Interviewer: What chemical problem does this site on the transcription antitermination protein NusB pose?

Designer: Its helices and loops mix aromatic rings with charged side chains and exposed backbone. A binder has to cover the oily parts while leaving the polar groups either water or a partner.

Interviewer: The target sequence is: MSEQTPEKQYPMPVSCNDLTLRDQRALIFHLLYSADSFDYEVSLEAIAENISREYGYIILPQDFVFTAASAVVSNRTELDQAILPFLANWRFERLGVITKLILRYAFWEFLHTETPPFVIINEAVELTKCFAEINAFRFVNGVLDEWVTKNRPEARRPDVMEATDAPEAPESDDTSK

The starting minibinder is: MKTLEELLEELRAFARAHDIDGYERTAEEIRELYKRNPTPEVRAANEEALRILLRMFREEERRYRREGR

Predicted structure:
Amino acid sequence: MSEQTPEKQYPMPVSCNDLTLRDQRALIFHLLYSADSFDYEVSLEAIAENISREYGYIILPQDFVFTAASAVVSNRTELDQAILPFLANWRFERLGVITKLILRYAFWEFLHTETPPFVIINEAVELTKCFAEINAFRFVNGVLDEWVTKNRPEARRPDVMEATDAPEAPESDDTSK
Amino acid sequence: MKTLEELLEELRAFARAHDIDGYERTAEEIRELYKRNPTPEVRAANEEALRILLRMFREEERRYRREGR
């Protein structure tokens, strides 16, 4: 904890900083979903306190979970604009709320953190699967993979993605371009 | 027009069925009431809706980890 340690050893609630990065992303998602549910009219501080009570740990304003969620909320218009070109035939308003928020956070991580892009994609897909939007995880994967292809081509090591989603098209013999 | 209690009851039913689409439709009705008139009762209903959703996600996460589903 960032506060003064009183040198005594009474148990403290678990800091969100001690959670795995995957669990931290889940907390960030819960913060984002709650903020969207209140149409951004309820403070993230109040939301974080409620979530902390439900899960039994501490989220402080300086913690990464809170600052990341706050940045995504504050920059949501910019993030939506960054996402829009990759939606192809879909309007942003027609995305389910869960998918929209997962994409916002993943794009924020692409633009503002040092997390390797394949990690960002994998974690976003896992969040999507966890919340039972079955068709959404393929869509999320496609959107994020396209962003990486266009913006971080060096980060695409080909050996990781081939086993999961590539339909076996004989792409290598086609010279269309 | 449905009462807040009726809306919350619907949310609980959708959450128990893990029907995300139904949950979101009903939650939208509460959010619209909040936008029009954020009384303490409507705010509390929105907070309860969020608790219902968080418990549903928590329960699904535990099942996913245990069962691979």

How are its mutants compared?

Designer: Each faces the baseline, the best design so far. The structures, and every verdict of stronger, weaker or unchanged binding, are computed rather than measured.

Interviewer: What happens with H18Y+R31Q+R43L?

Designer: The binder's loop residue His18 has no stable contact, Arg31 on helix 2 rests against target Ser37, and Arg43 on helix 3 grazes target Phe38 and Val42. The mutant is predicted to bind worse. It cannot be placed reliably on the target, so contacts cannot single out a cause.

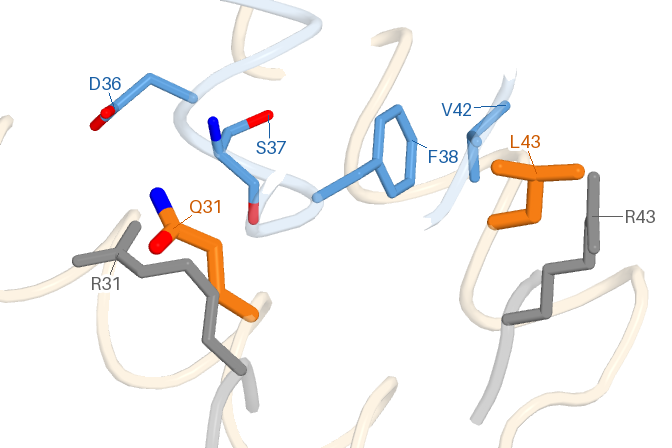
R31Q and R43L, with old side chains gray, new ones orange, and target Asp36, Ser37, Phe38 and Val42 blue. Only one of the repeated predictions is pictured each time, with dashes for its possible hydrogen bonds; the text counts only contacts that most of the models share.

Interviewer: And I20A+Y34N?

Designer: Both lie on helix 2, where Ile20 brushes target Ile98, Phe131 and Glu133, and Tyr34 leans on target Phe38. This pair is inferior by the score, again with an uncertain placement. Smaller side chains may sacrifice useful packing, but the two effects cannot be separated.

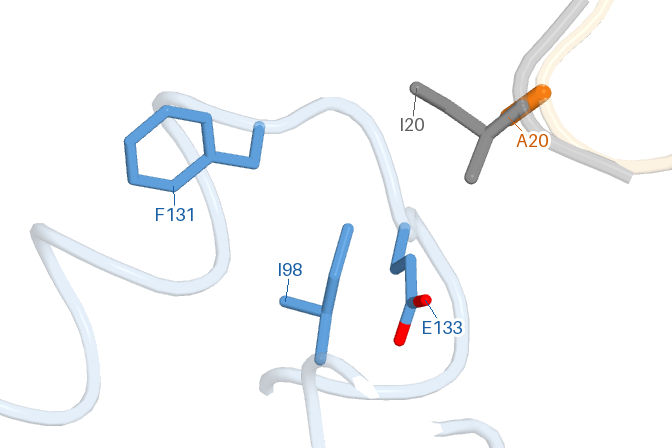
I20A, laid onto the earlier design's pose, near target Ile98, Phe131 and Glu133.

Interviewer: What about R43Y?

Designer: Arg43 only skims target Phe38 and Val42. With tyrosine, the design is predicted to bind better and becomes the baseline. The ring settles against both residues, probably suiting this hydrophobic patch better than a flexible, charged chain. Binder Tyr34 also gains a hydrogen bond to target Glu41.

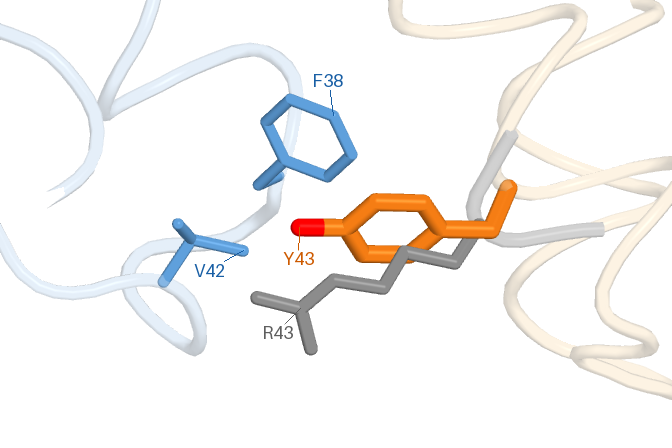
R43Y beside target Phe38 and Val42.

Interviewer: How does N46Q fare?

Designer: Asn46, on helix 3, hydrogen-bonds to the backbone of target Ser37 and touches Phe38 beside it. Predicted binding is about the same, so asparagine stays. Glutamine keeps both interactions and adds packing against Ser37, suggesting that either amide can serve.

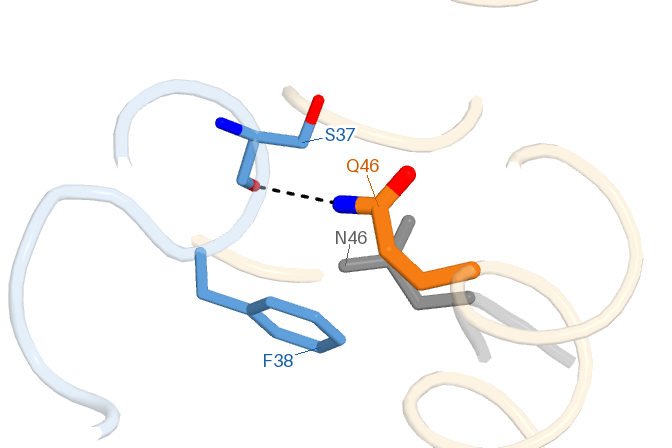
N46Q with target Ser37 and Phe38.

Interviewer: And L50Y?

Designer: Leu50, on helix 3, nestles against target Tyr33, Ser34 and Phe38. By the score, the mutant is inferior. Tyrosine keeps target Ser34 but trades the two rings for target Asn50 and Ile51. Binder Tyr34 loses its bond to target Glu41, and binder Tyr43 leaves target Val42. The larger side chain probably fits this spot poorly.

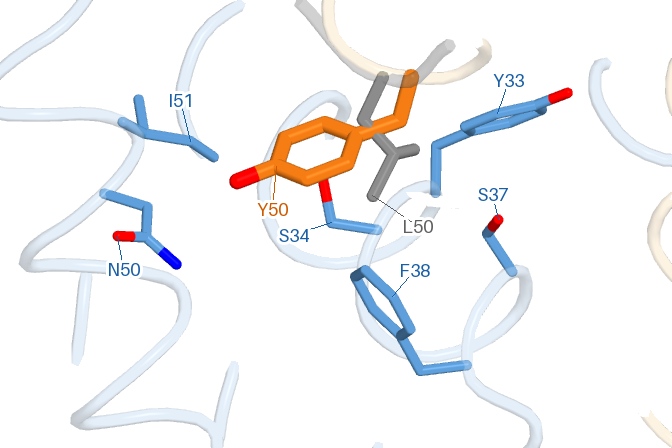
L50Y among target Tyr33, Ser34, Phe38, Asn50 and Ile51.

Interviewer: What does Y64R do?

Designer: Tyr64, late in helix 3, lies against target Cys130. The score is essentially level, and the baseline stands. Arginine forms a salt bridge with target Glu126 instead, apparently an even exchange for the packing.

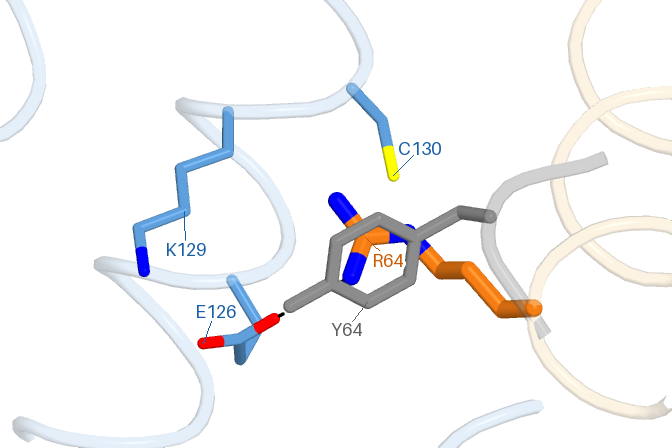
Y64R near target Glu126, Lys129 and Cys130.

Interviewer: And K35L?

Designer: Lys35, on helix 2, touches target Asp39. The leucine version is predicted to bind worse. It still touches Asp39, but the binder shifts, with its Arg31 forming a salt bridge to that aspartate and its Glu61 and Tyr64 reaching target Phe131 and Lys129, respectively. Losing a positive charge beside an acid may outweigh those additions.

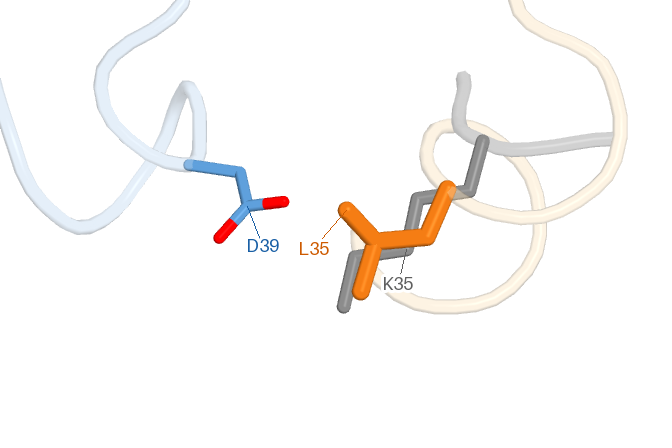
K35L next to target Asp39.

Interviewer: What about I20K+Y43R+L50V?

Designer: In the baseline, Ile20 contacts target Ala132, Tyr43 covers target Phe38 and Val42, and Leu50 meets target Tyr33, Ser34 and Phe38. This mutant is predicted to bind far better, and all three changes carry forward.

Lys20 hydrogen-bonds to the backbone of target Lys129 and Cys130 and lies along Phe131 and Ala132. A target helix ends there, and its exposed carbonyls should welcome a positive charge. Val50 retains target Ser34 and Phe38, while the restored Arg43 hardly reaches target Glu41. Binder Phe57, Glu61 and Tyr64 gain packing, although Asn46 loses some. Lysine is a plausible contributor, but no mutant isolates it.

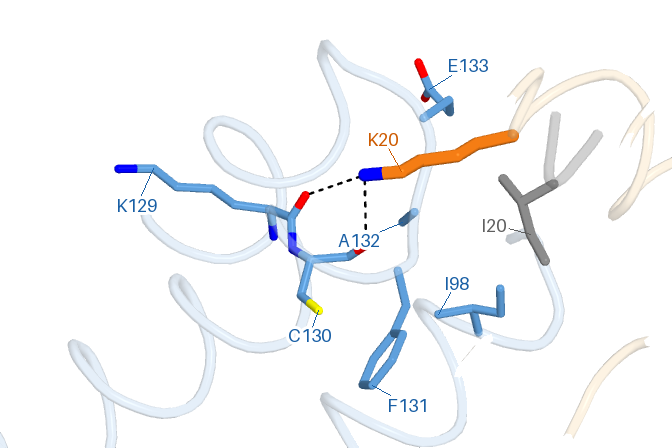
I20K with target Lys129, Cys130, Phe131 and Ala132.

Interviewer: How does Y23M+E24I compare?

Designer: On helix 2, Tyr23 grazes target Phe131, while Glu24 touches target Gly96 and Ile98 and hydrogen-bonds to the backbone of Val97 and Ile98. The pair is superior by the score and joins the baseline. Met23 has no lasting contact, but Ile24 fits against target Ile98, Ala132 and Glu133. Binder Lys20 and Asp21 gain hydrogen bonds to the backbone of target Ala132 and Ile134, respectively. Closer seating against that loop may explain the gain, though neither change is tested alone.

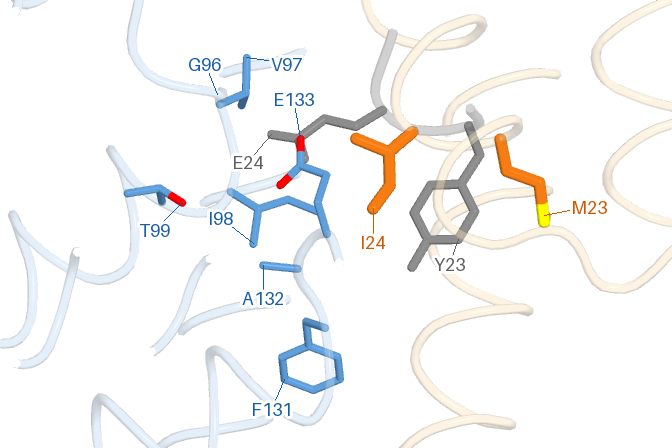
E24I and Y23M near target Val97, Ile98, Phe131, Ala132 and Glu133.

Interviewer: And R31K+E61P?

Designer: Arg31 now hydrogen-bonds to target Tyr33 and Ser37, touches Val97 and forms a salt bridge with Asp36. Binder Glu61, on helix 3, hydrogen-bonds to target His30 and touches Phe131. Predicted binding is worse. Lys31 keeps the salt bridge but drops the hydrogen bonds to Tyr33 and Ser37, Pro61 makes no steady contact, and binder Glu28 loses its bond to the backbone of target Val97. Lysine's narrower bonding capacity and proline's tendency to disrupt helices could both contribute.

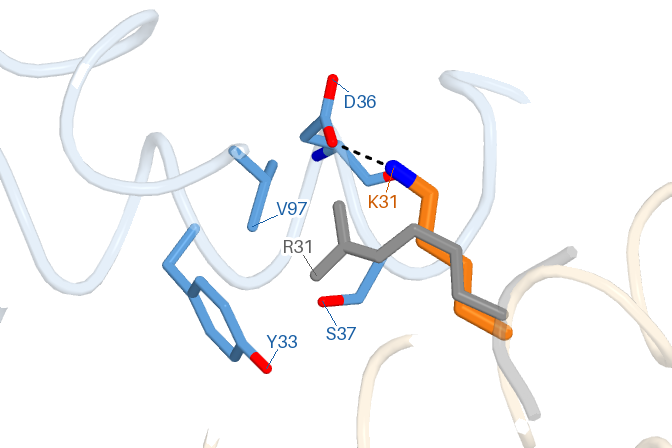
R31K among target Tyr33, Asp36, Ser37 and Val97.

Interviewer: What happens with Y64F?

Designer: Here Tyr64 hydrogen-bonds to target Glu126 and also rests on Lys129 and Cys130. The score hardly moves, so tyrosine remains. Phenylalanine loses Glu126 but keeps the other two, which suggests that the hydroxyl adds little.

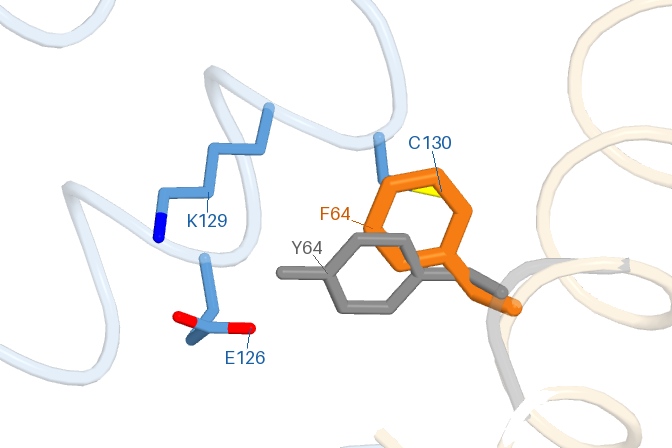
Y64F beside target Glu126, Lys129 and Cys130.

Interviewer: And T26I+N46H+Y64R?

Designer: Thr26, on helix 2, has no regular partner, Asn46 bonds to the backbone of target Ser37, and Tyr64 spans target Glu126, Lys129 and Cys130. The mutant is predicted to bind about as well and is not adopted. Ile26 stays off the target, His46 keeps the backbone bond and touches target Phe38, and Arg64 pairs with target Glu126. Gains and losses elsewhere may cancel.

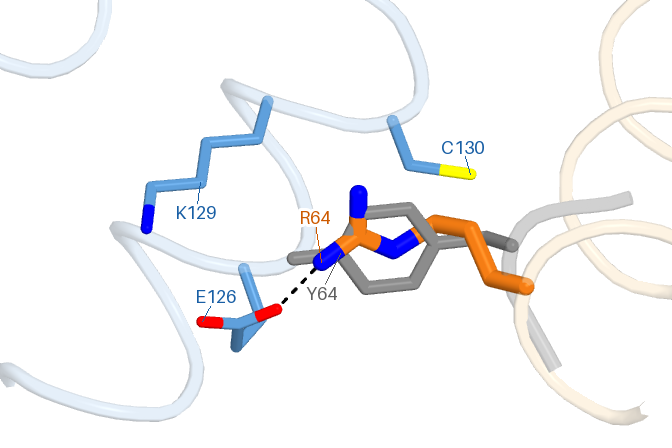
Y64R with target Glu126, Lys129 and Cys130.

Interviewer: What about R69N?

Designer: Arg69, at the binder's tail, only brushes target Glu126. The result is roughly a tie by the score, leaving the baseline in place. Asparagine just skims target Arg22 and Glu126, so this position seems peripheral.

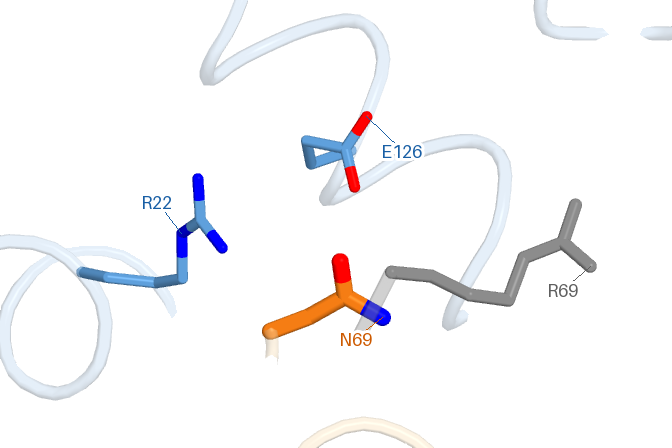
R69N, with the old binder laid onto the new pose, near target Arg22 and Glu126.

Interviewer: How does E61Y fare?

Designer: Glu61 bonds to target His30 and touches Phe131. Predicted binding is little changed, and glutamate stays. Tyrosine hydrogen-bonds to target Asp23 and lies against Ala26, Cys130 and Phe131, but both it and binder Arg58 lose target His30. The new contacts seem only to replace the old.

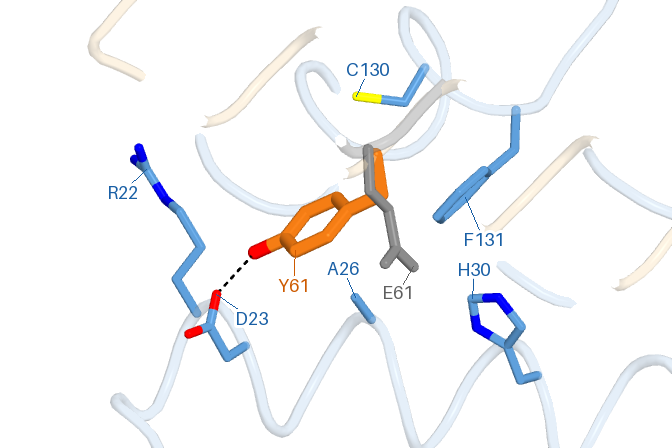
E61Y among target Asp23, Ala26, His30, Cys130 and Phe131.

Interviewer: And Y34M+N46H+E47M?

Designer: Tyr34 and Glu47, on helices 2 and 3, both touch target Phe38, while Asn46 bonds to the backbone of target Ser37. This mutant is predicted to bind far worse. His46 and Met47 preserve their positions' contacts, but Met34 loses its hold, and binder Arg31 loses its bond to target Ser37. Since His46 is tolerated in another combination, suspicion falls on the missing Tyr34 ring, though Met47 or the combination itself could be responsible.

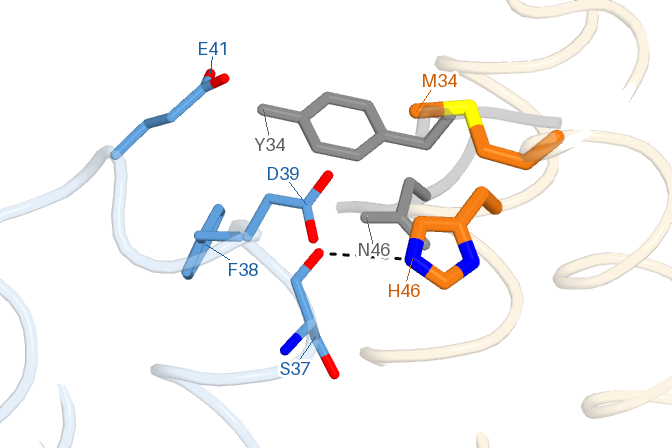
N46H and Y34M near target Ser37, Phe38, Asp39 and Glu41.

Interviewer: Which design ranks highest overall?

Designer: The one carrying I20K+Y23M+E24I+L50V, with position 43 back at its starting arginine. It is predicted to bind far better than the start, with a confidently modelled interface.

Its sequence is: MKTLEELLEELRAFARAHDKDGMIRTAEEIRELYKRNPTPEVRAANEEAVRILLRMFREEERRYRREGR

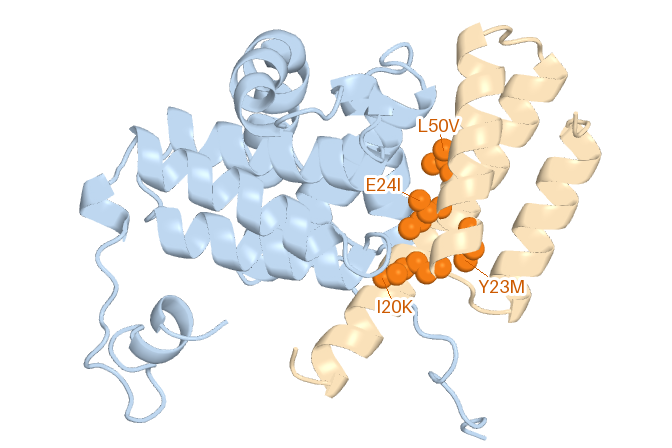
The whole final complex, with the target pale blue, the binder pale orange, and side chains that differ from the start as orange spheres.

Interviewer: So what does this target want from a binder?

Designer: On helix 2, the predictions favor lysine at 20 to meet the end of a target helix, a hydrophobic side chain at 24 against target Ile98, arginine at 31 by target Asp36 and Ser37, and an aromatic ring at 34 on target Phe38. All four preferences are inferred from combined changes. Single changes favor lysine over leucine at 35, beside target Asp39, and tyrosine at 43, although the top design does without it.

On helix 3, they favor a compact aliphatic residue at 50, while Leu53, Leu54 and Phe57, never varied, cover the target's aromatic surface. Position 46 accepts either amide for its hydrogen bond to the target backbone, and 61, 64 and 69 allow some variety. The predictions argue against a bulky ring at 50, removing the charge at 35 and, less certainly, giving up Tyr34 or Arg31 or putting proline within helix 3.